# An antibody Fv against a pathogenicity island protein

The target is a pathogenicity island protein, or possibly one domain of it.

Target sequence: MEFIGFADAQEFIKISGISEWHFEREVCANAEFRKTCMFRFGKGGKRYIEIEPALKFIKENILIRETDL

The binder is an antibody Fv, numbered sequentially along each chain.

Starting sequences: VH: QVQLQESGPGLVKPSETLSLTCTVSGGSISGYFLSWIRQPPGKGLEWIGYIFDGDSQQYNPSLKSRVTISVDTAKNQFSLNLNSVTAADTAVYYCARSSDVDEEINLRLMNFPVWGQGTPVTVSS VL: DIVMTQSPLSLPVTPGEPASMSCRSSQSLVTSRGINLLDWYLQKPGQSPQLLIYLASNRFSGVSDRFSGSGSGTNFTLKISRVEAEDVGVYYCMQDLQAPITFGPGTKVDIK

This is the structural model for those sequences.
């Protein structure tokens, strides 16, 4: 239940366990992630990440399974 | 088209706080790494830190306890505060903005295609 | 911290001739996808640094094709095919793999 809804970027980084560096460089660099998982109230406003879809997206599209390395 | 301009005092006394502002014109500060980089006289370049979208930042560990970078979205500016300065903090201070995302490799680069002109700061008693 | 080194530190050049300089990193700058996160910058006298080469070998917009970058892993080279007077300045390499971002000490290019 703690993963329902939206988190700002700082809280999402904590929830995900992904470093701030990788979040900004690789996760937010993904255009589909920004389109489907990341939202703002307006231009220049705070970023809000929809927690469950974002975690699913990162696992499925960004992180690489150990055995696939 | 994007231009960055540093502003602030050129002389700061030891133990005081150095405060600089970078004004961005002709472009956005949102969606870019906004960095401060300094260069002591006759020496190389030292990255101070970045802020991204006003809510994500990292600092060089050598300066982390004394430095804060912040954003003023309304003025399209970002700023550097460096506390408790010494003569070792004498340098030219540059602000810089990163590239946009490189979509061919799905990576946001921490590089510096755009720099301010630099502002010299002397720490002297 | 990734330590960047450059050689030579001083490079006297003759206009019209080629020039070459090296950059080394204390650890590999290549990602698992084969991307080398290494930049080259030129700082002309009295000016801010300007980006020349990114991702080890890509020329930045507006940079002369006389400049070329190569290398991988820990060892990188910047070449100037024909040196011109406007190429005078200090050339810095920079790693973009991890924070803190670090620069090499620079190679100072001067006309003989």
């Amino acid at each position: 239940m703690e993963f329902i809804g939206f988190a700002d970027a700082q809280e999402f980084i904590k929830i995900s366990g992904i470093s701030e560096w990788h979040f900004e460089r690789e996760v937010c660099a993904n255009a589909e992630f920004r389109k489907t998982c990341m939202f703002r109230f307006g231009k220049g406003g705070k970023r809000y990440i929809e927690i469950e879809p974002a975690l699913k997206f990162i696992k499925e599209n960004i992180l690489i399974r150990e055995t696939d390395l | 088209q994007v231009q960055l301009q540093e502003s602030g005092p050129g002389l700061v006394k030891p133990s005081e706080t150095l405060s600089l502002t970078c004004t961005v014109s002709g472009g956005s500060i949102s969606g870019y790494f906004l960095s401060w980089i300094r260069q002591p006289p006759g020496k190389g370049l030292e990255w101070i830190g970045y802020i991204f979208d006003g809510d994500s930042q990292q600092y060089n560990p050598s300066l982390k306890s004394r430095v804060t970078i912040s954003v003023d979205t309304a003025k399209n500016q970002f700023s550097l505060n460096l506390n408790s300065v010494t003569a070792a903090d004498t340098a030219v201070y540059y602000c810089a903005r990163s590239s946009d995302v490189d979509e061919e490799i799905n990576l946001r680069l921490m590089n510096f295609p755009v720099w301010g002109q630099g502002t010299p700061v002397t720490v002297s008693s | 911290d990734i330590v960047m080194t450059q050689s030579p530190l001083s490079l006297p050049v003759t206009p019209g001739e080629p020039a070459s300089m090296s950059c080394r990193s204390s650890q590999s700058l290549v990602t698992s996808r084969g991307i080398n996160l290494l930049d080259w910058y030129l700082q002309k006298p009295g000016q801010s640094p300007q980006l020349l080469i990114y991702l080890a070998s890509n020329r930045f917009s507006g940079v002369s094709d006389r400049f070329s970058g190569s290398g991988s892993g820990t060892n990188f080279t910047l070449k100037i095919s024909r040196v011109e007077a406007e190429d005078v300045g200090v050339y810095y390499c920079m790693q973009d793999l991890q924070a803190p971002i670090t620069f090499g000490p620079g190679t100072k290019v001067d006309i003989k």

The site centres on a helical stretch of the target bearing Glu20, Trp21, Glu24, Arg25 and Glu26, flanked by loops carrying Met38, Arg40 and Arg47. Every structure and outcome here is inferred from computation, and none is measured.

## The heavy-chain loops near Glu24 and Arg47

The first design combines heavy-chain F52I, D53Y and E103P. Phe52 rests against the target's Glu24 and Arg47, Asp53 forms salt bridges with Arg40 and Arg47, and Glu103 grazes Arg34. The resulting binder is predicted to be tighter than the starting one, and it becomes the parent sequence. Ile52 keeps the Glu24 contact, Pro103 has no lasting partner, and Tyr53 lies against Met38, Arg40 and Arg47. Heavy-chain Ser30 gains a hydrogen bond to Arg40. An aromatic ring may suit these long target side chains, but no edit can be credited alone.

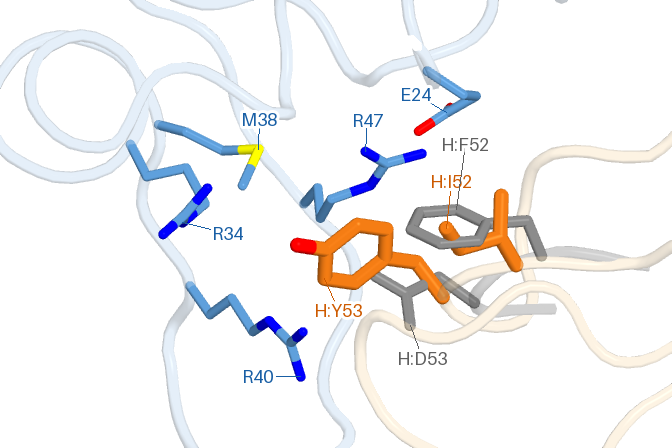
Heavy-chain D53Y and F52I near Glu24, Met38, Arg40 and Arg47, with old side chains gray, new ones orange and target residues blue. The close-ups each come from a single predicted structure, whose polar contacts are dashed; some don't hold up in repeat predictions, and the text doesn't count them.

Heavy-chain F33L and D55S come with light-chain A99Y. Phe33 contacts the target's Glu24 and Arg25, and Ala99 touches Trp21. Asp55 pairs with Arg47 and bonds through its backbone to Gln10, though it sits near the like-charged Glu24. Together the edits weaken predicted binding, and the parent sequence stands. No reliable pose emerges, so the lost salt bridge, the lost ring and the added bulk are all possible causes.

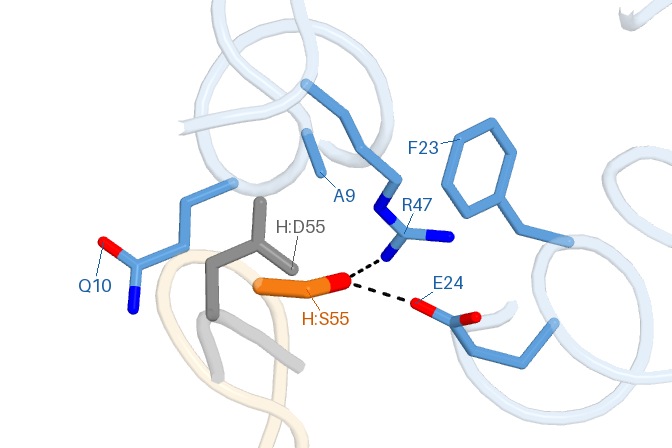
Heavy-chain D55S with the target's Gln10, Glu24 and Arg47.

## The helix face at Glu20, Trp21 and Arg25

Light-chain D96S replaces an aspartate that holds the target's Arg25 by a salt bridge and a backbone hydrogen bond. Upon this edit, the complex is predicted to form less readily, and the edit is dropped. The binder cannot be placed with confidence. Serine is short and uncharged, so losing the charge pair is the likely cost.

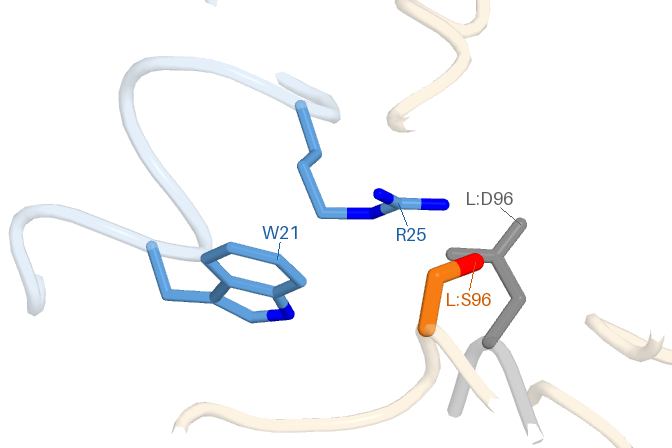
Light-chain D96S beside the target's Trp21 and Arg25.

The next design carries heavy-chain S30T and Q57Y with light-chain I101L. Ser30 hydrogen-bonds to the target's Arg40, the Gln57 backbone bonds to Glu20, and Ile101 only brushes Trp21. The result is modelled as about as tight a binder as the parent sequence, which stays. Tyr57 and Leu101 behave like their predecessors, while Thr30 and heavy-chain Tyr53 loosen their hold on Arg40 at no evident net cost.

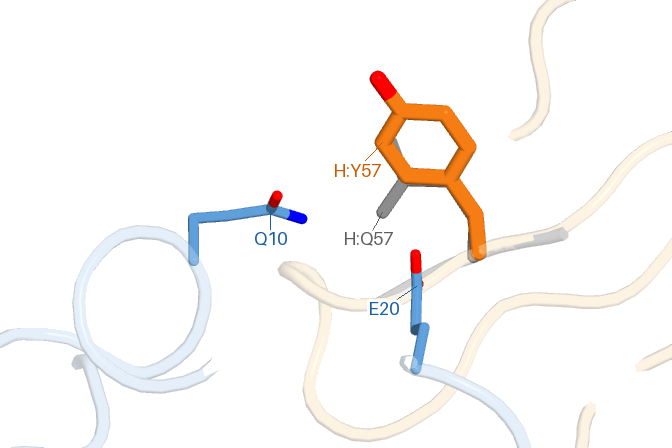
Heavy-chain Q57Y with the target's Gln10 and Glu20.

Heavy-chain M110K puts a charge in place of a methionine lying against the target's Trp21. It leaves predicted binding about as it is and is not retained. Lys110 runs along Trp21 and Arg25 and hydrogen-bonds to the Trp21 backbone. Repulsion from Arg25 may offset that new bond.

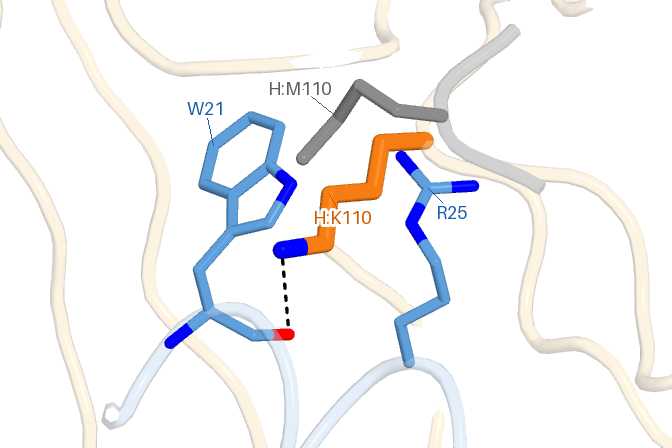
Heavy-chain M110K beside the target's Trp21 and Arg25.

Heavy-chain I52Y alters the residue resting on the target's Glu24. The complex is expected to form less readily, so Ile52 remains. No dependable pose is found. Phenylalanine fits here in the starting design, so the trouble may be the added hydroxyl, or crowding now that the neighbour is Tyr53.

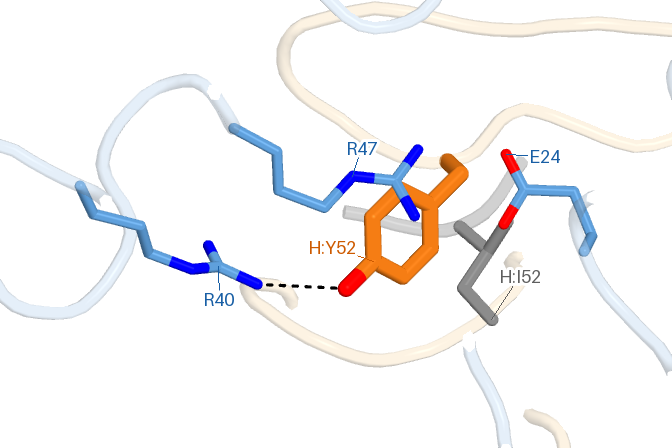
Heavy-chain I52Y near the target's Glu24, Arg40 and Arg47.

Light-chain A99L enlarges a small side chain touching the target's Trp21. The resulting binder is predicted to be about as tight as the parent sequence, and the edit is set aside. Leu99 still meets Trp21, and heavy-chain Phe33 shifts from Arg25 toward that ring, but light-chain Leu97 loses its backbone bond to it. These gains and losses may cancel.

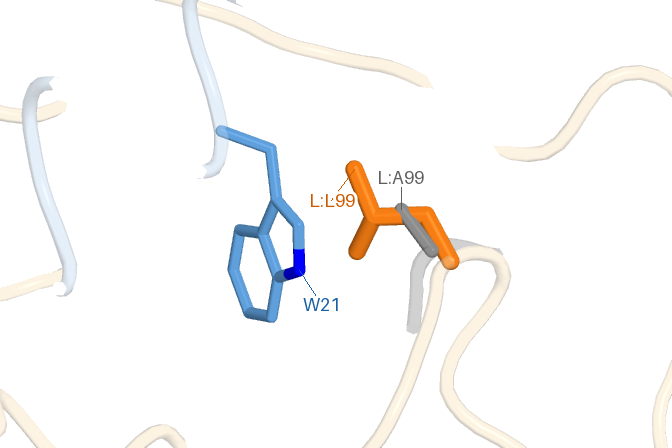
Light-chain A99L beside the target's Trp21.

Light-chain A99V swaps the same alanine, still against Trp21, for a shorter branched residue than leucine. The edit greatly strengthens predicted binding and enters the parent sequence. Val99 has no persistent target contact, so direct packing does not explain the gain. Heavy-chain Tyr50 leaves Trp21 and, along with Gln58, hydrogen-bonds to Glu20. Valine may act indirectly, by changing how the loops settle on the helix.

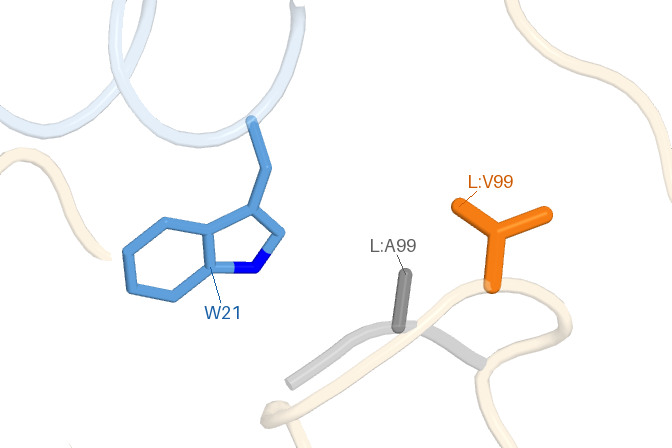
Light-chain A99V near the target's Trp21.

Light-chain L37F changes a CDR-L1 leucine that now lies against the target's Trp21. The complex is predicted to form far less readily, and Leu37 is kept. The variant has no trustworthy pose. A larger, rigid ring plausibly does not fit beside the tryptophan.

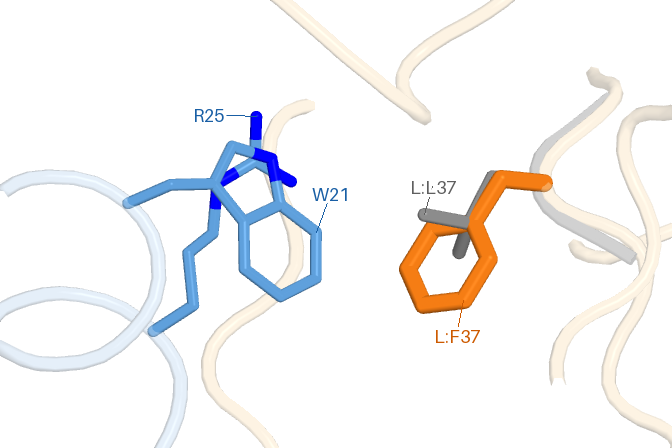
Light-chain L37F, laid onto the earlier design's pose, with the target's Trp21 and Arg25.

## The loops surrounding Arg25

Heavy-chain V101P, L107I and R108K all fall in CDR-H3. Val101 touches the target's Ala29, and Leu107 covers Arg25 and Glu26. Arg108 bonds to the backbone at Glu24 and Arg25 and rests on Arg25 and Cys28, close to the like-charged Arg34. This design is computed to be a much looser binder than the parent sequence and is discarded. Its placement is uncertain. Lysine offers fewer hydrogen bonds than arginine, and proline or isoleucine could reshape the loop, but these effects cannot be separated.

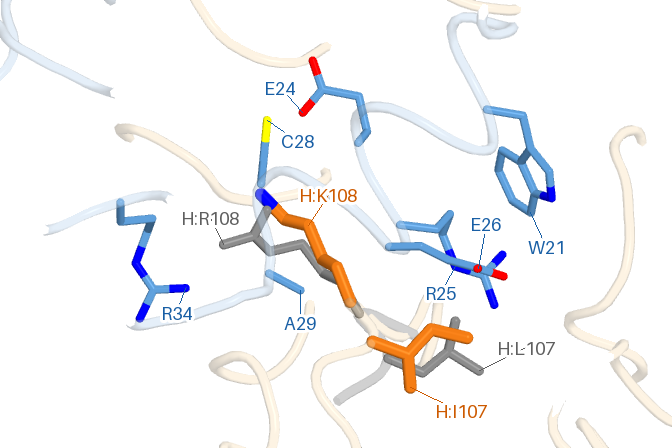
Heavy-chain R108K and L107I near the target's Glu24, Arg25, Glu26 and Cys28.

Heavy-chain Y50A joins light-chain D96L and I101Q. Tyr50 hydrogen-bonds to the target's Glu20, Asp96 pairs with Arg25, and Ile101 just reaches Arg25. The edits sharply weaken predicted binding, and none is kept. No convincing pose results. Removing the charge at 96 probably contributes, as D96S suggests, though the other edits may matter too.

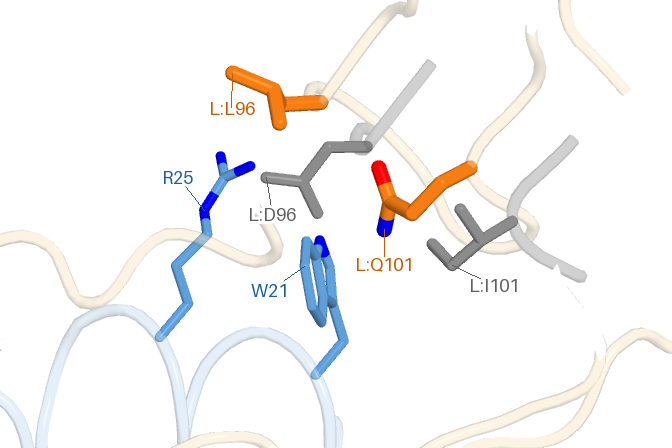
Light-chain D96L and I101Q with the target's Trp21 and Arg25.

## From the Arg40 loop across to the helix

Heavy-chain S30D and Q58I accompany light-chain V99P. Ser30 hydrogen-bonds to the target's Arg40, Gln58 bonds to and leans on Glu20, and Val99 has no regular partner. The complex is predicted to form more readily, making this the parent sequence. Asp30 forms a salt bridge with Arg40. Ile58 and Pro99 close against Trp21, as do heavy-chain Phe33 and Tyr50. The charge pair and the nonpolar enclosure together may outweigh the hydrogen bonds that positions 50 and 58 lose to Glu20.

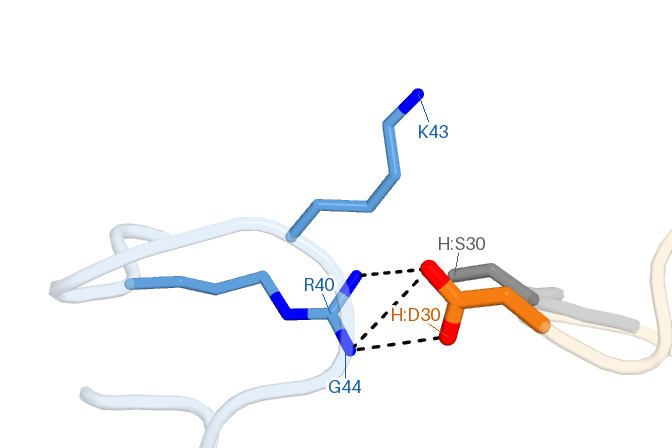
Heavy-chain S30D near the target's Arg40, Lys43 and Gly44.

Heavy-chain Q57Y now appears alone, at the glutamine whose backbone bonds to the target's Glu20. The resulting binder is predicted to be about as tight as the parent sequence, so Gln57 stays. Tyr57 makes the same bond, which probably explains why the side chain matters little.

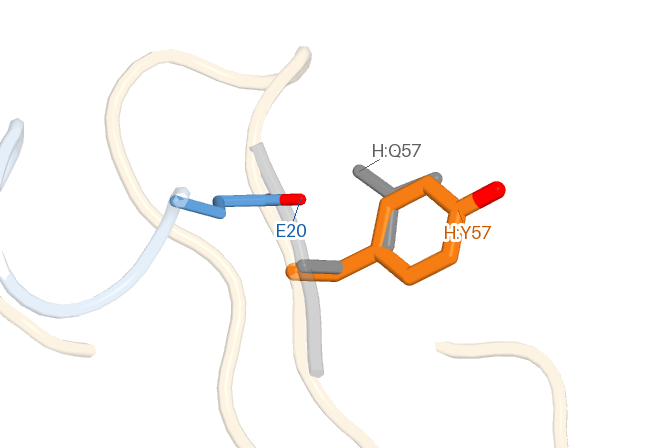
Heavy-chain Q57Y beside the target's Glu20.

Heavy-chain M110I is combined with light-chain D96S and Q98E. Met110 lies on the target's Trp21, Asp96 pairs with Arg25, and Gln98 skims Trp21. The edits weaken predicted binding and are not carried forward. Ile110 reaches Trp21 and Arg25, Glu98 remains marginal, and heavy-chain Phe33 leaves Trp21. Ser96 keeps the backbone bond to Arg25 but loses the salt bridge, a likely contributor given the earlier D96S design.

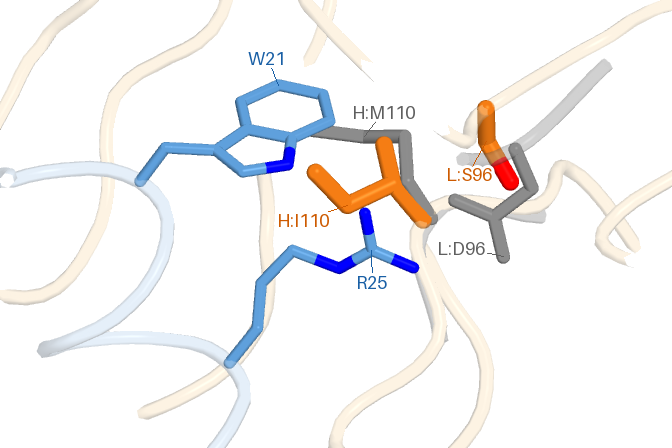
Heavy-chain M110I and light-chain D96S with the target's Trp21 and Arg25.

Heavy-chain Y53I and L107T come with light-chain D96E. Tyr53 spans the target's Met38, Arg40 and Arg47, Leu107 covers Arg25 and Glu26, and Asp96 pairs with Arg25. The complex is expected to form far less readily, and the parent sequence is unchanged. Glu96 preserves the salt bridge, but Ile53 touches only Gly44, Thr107 gives up Glu26, and heavy-chain Asp55 loses its pairing with Arg47. The heavy-chain losses seem the likelier cause, though no edit is isolated.

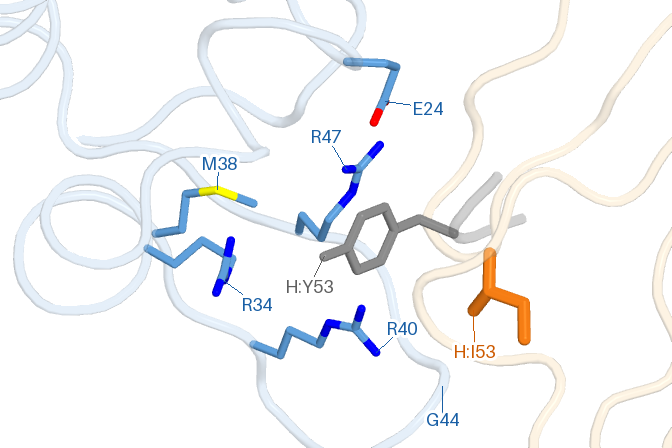
Heavy-chain Y53I near the target's Met38, Arg40, Gly44 and Arg47.

## The interface as a whole

The best design carries heavy-chain S30D, F52I, D53Y, Q58I and E103P with light-chain A99P. It is predicted to bind far better than the starting design, with moderate confidence in the modelled interface.

Final sequences: VH: QVQLQESGPGLVKPSETLSLTCTVSGGSIDGYFLSWIRQPPGKGLEWIGYIIYGDSQIYNPSLKSRVTISVDTAKNQFSLNLNSVTAADTAVYYCARSSDVDPEINLRLMNFPVWGQGTPVTVSS VL: DIVMTQSPLSLPVTPGEPASMSCRSSQSLVTSRGINLLDWYLQKPGQSPQLLIYLASNRFSGVSDRFSGSGSGTNFTLKISRVEAEDVGVYYCMQDLQPPITFGPGTKVDIK

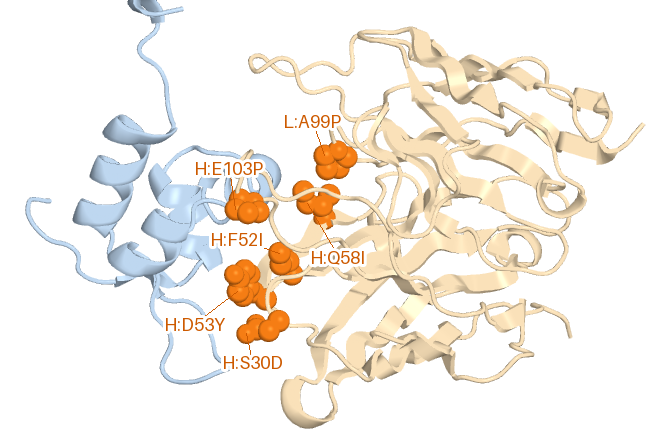
The final complex, with the target pale blue, the binder pale orange and side chains that differ from the start as orange spheres.

The predictions favor a close, nonpolar enclosure for the target's Trp21, supplied by heavy-chain Phe33, Tyr50, Ile58 and Met110 and by a compact light-chain residue 99, valine or proline. They favor acidic partners for the arginines: light-chain Asp96 for Arg25, the best-supported pairing, and heavy-chain Asp30 and Asp55 for Arg40 and Arg47. Heavy-chain Tyr53 over the Met38, Arg40 and Arg47 patch, and Leu107 and Arg108 along the helix, also appear worth keeping, although they change only in combined edits.

Heavy-chain position 57 accepts glutamine or tyrosine, and 110 tolerates lysine. The edits to avoid are those that remove the charge at light-chain 96, or that place phenylalanine at light-chain 37 or tyrosine at heavy-chain 52.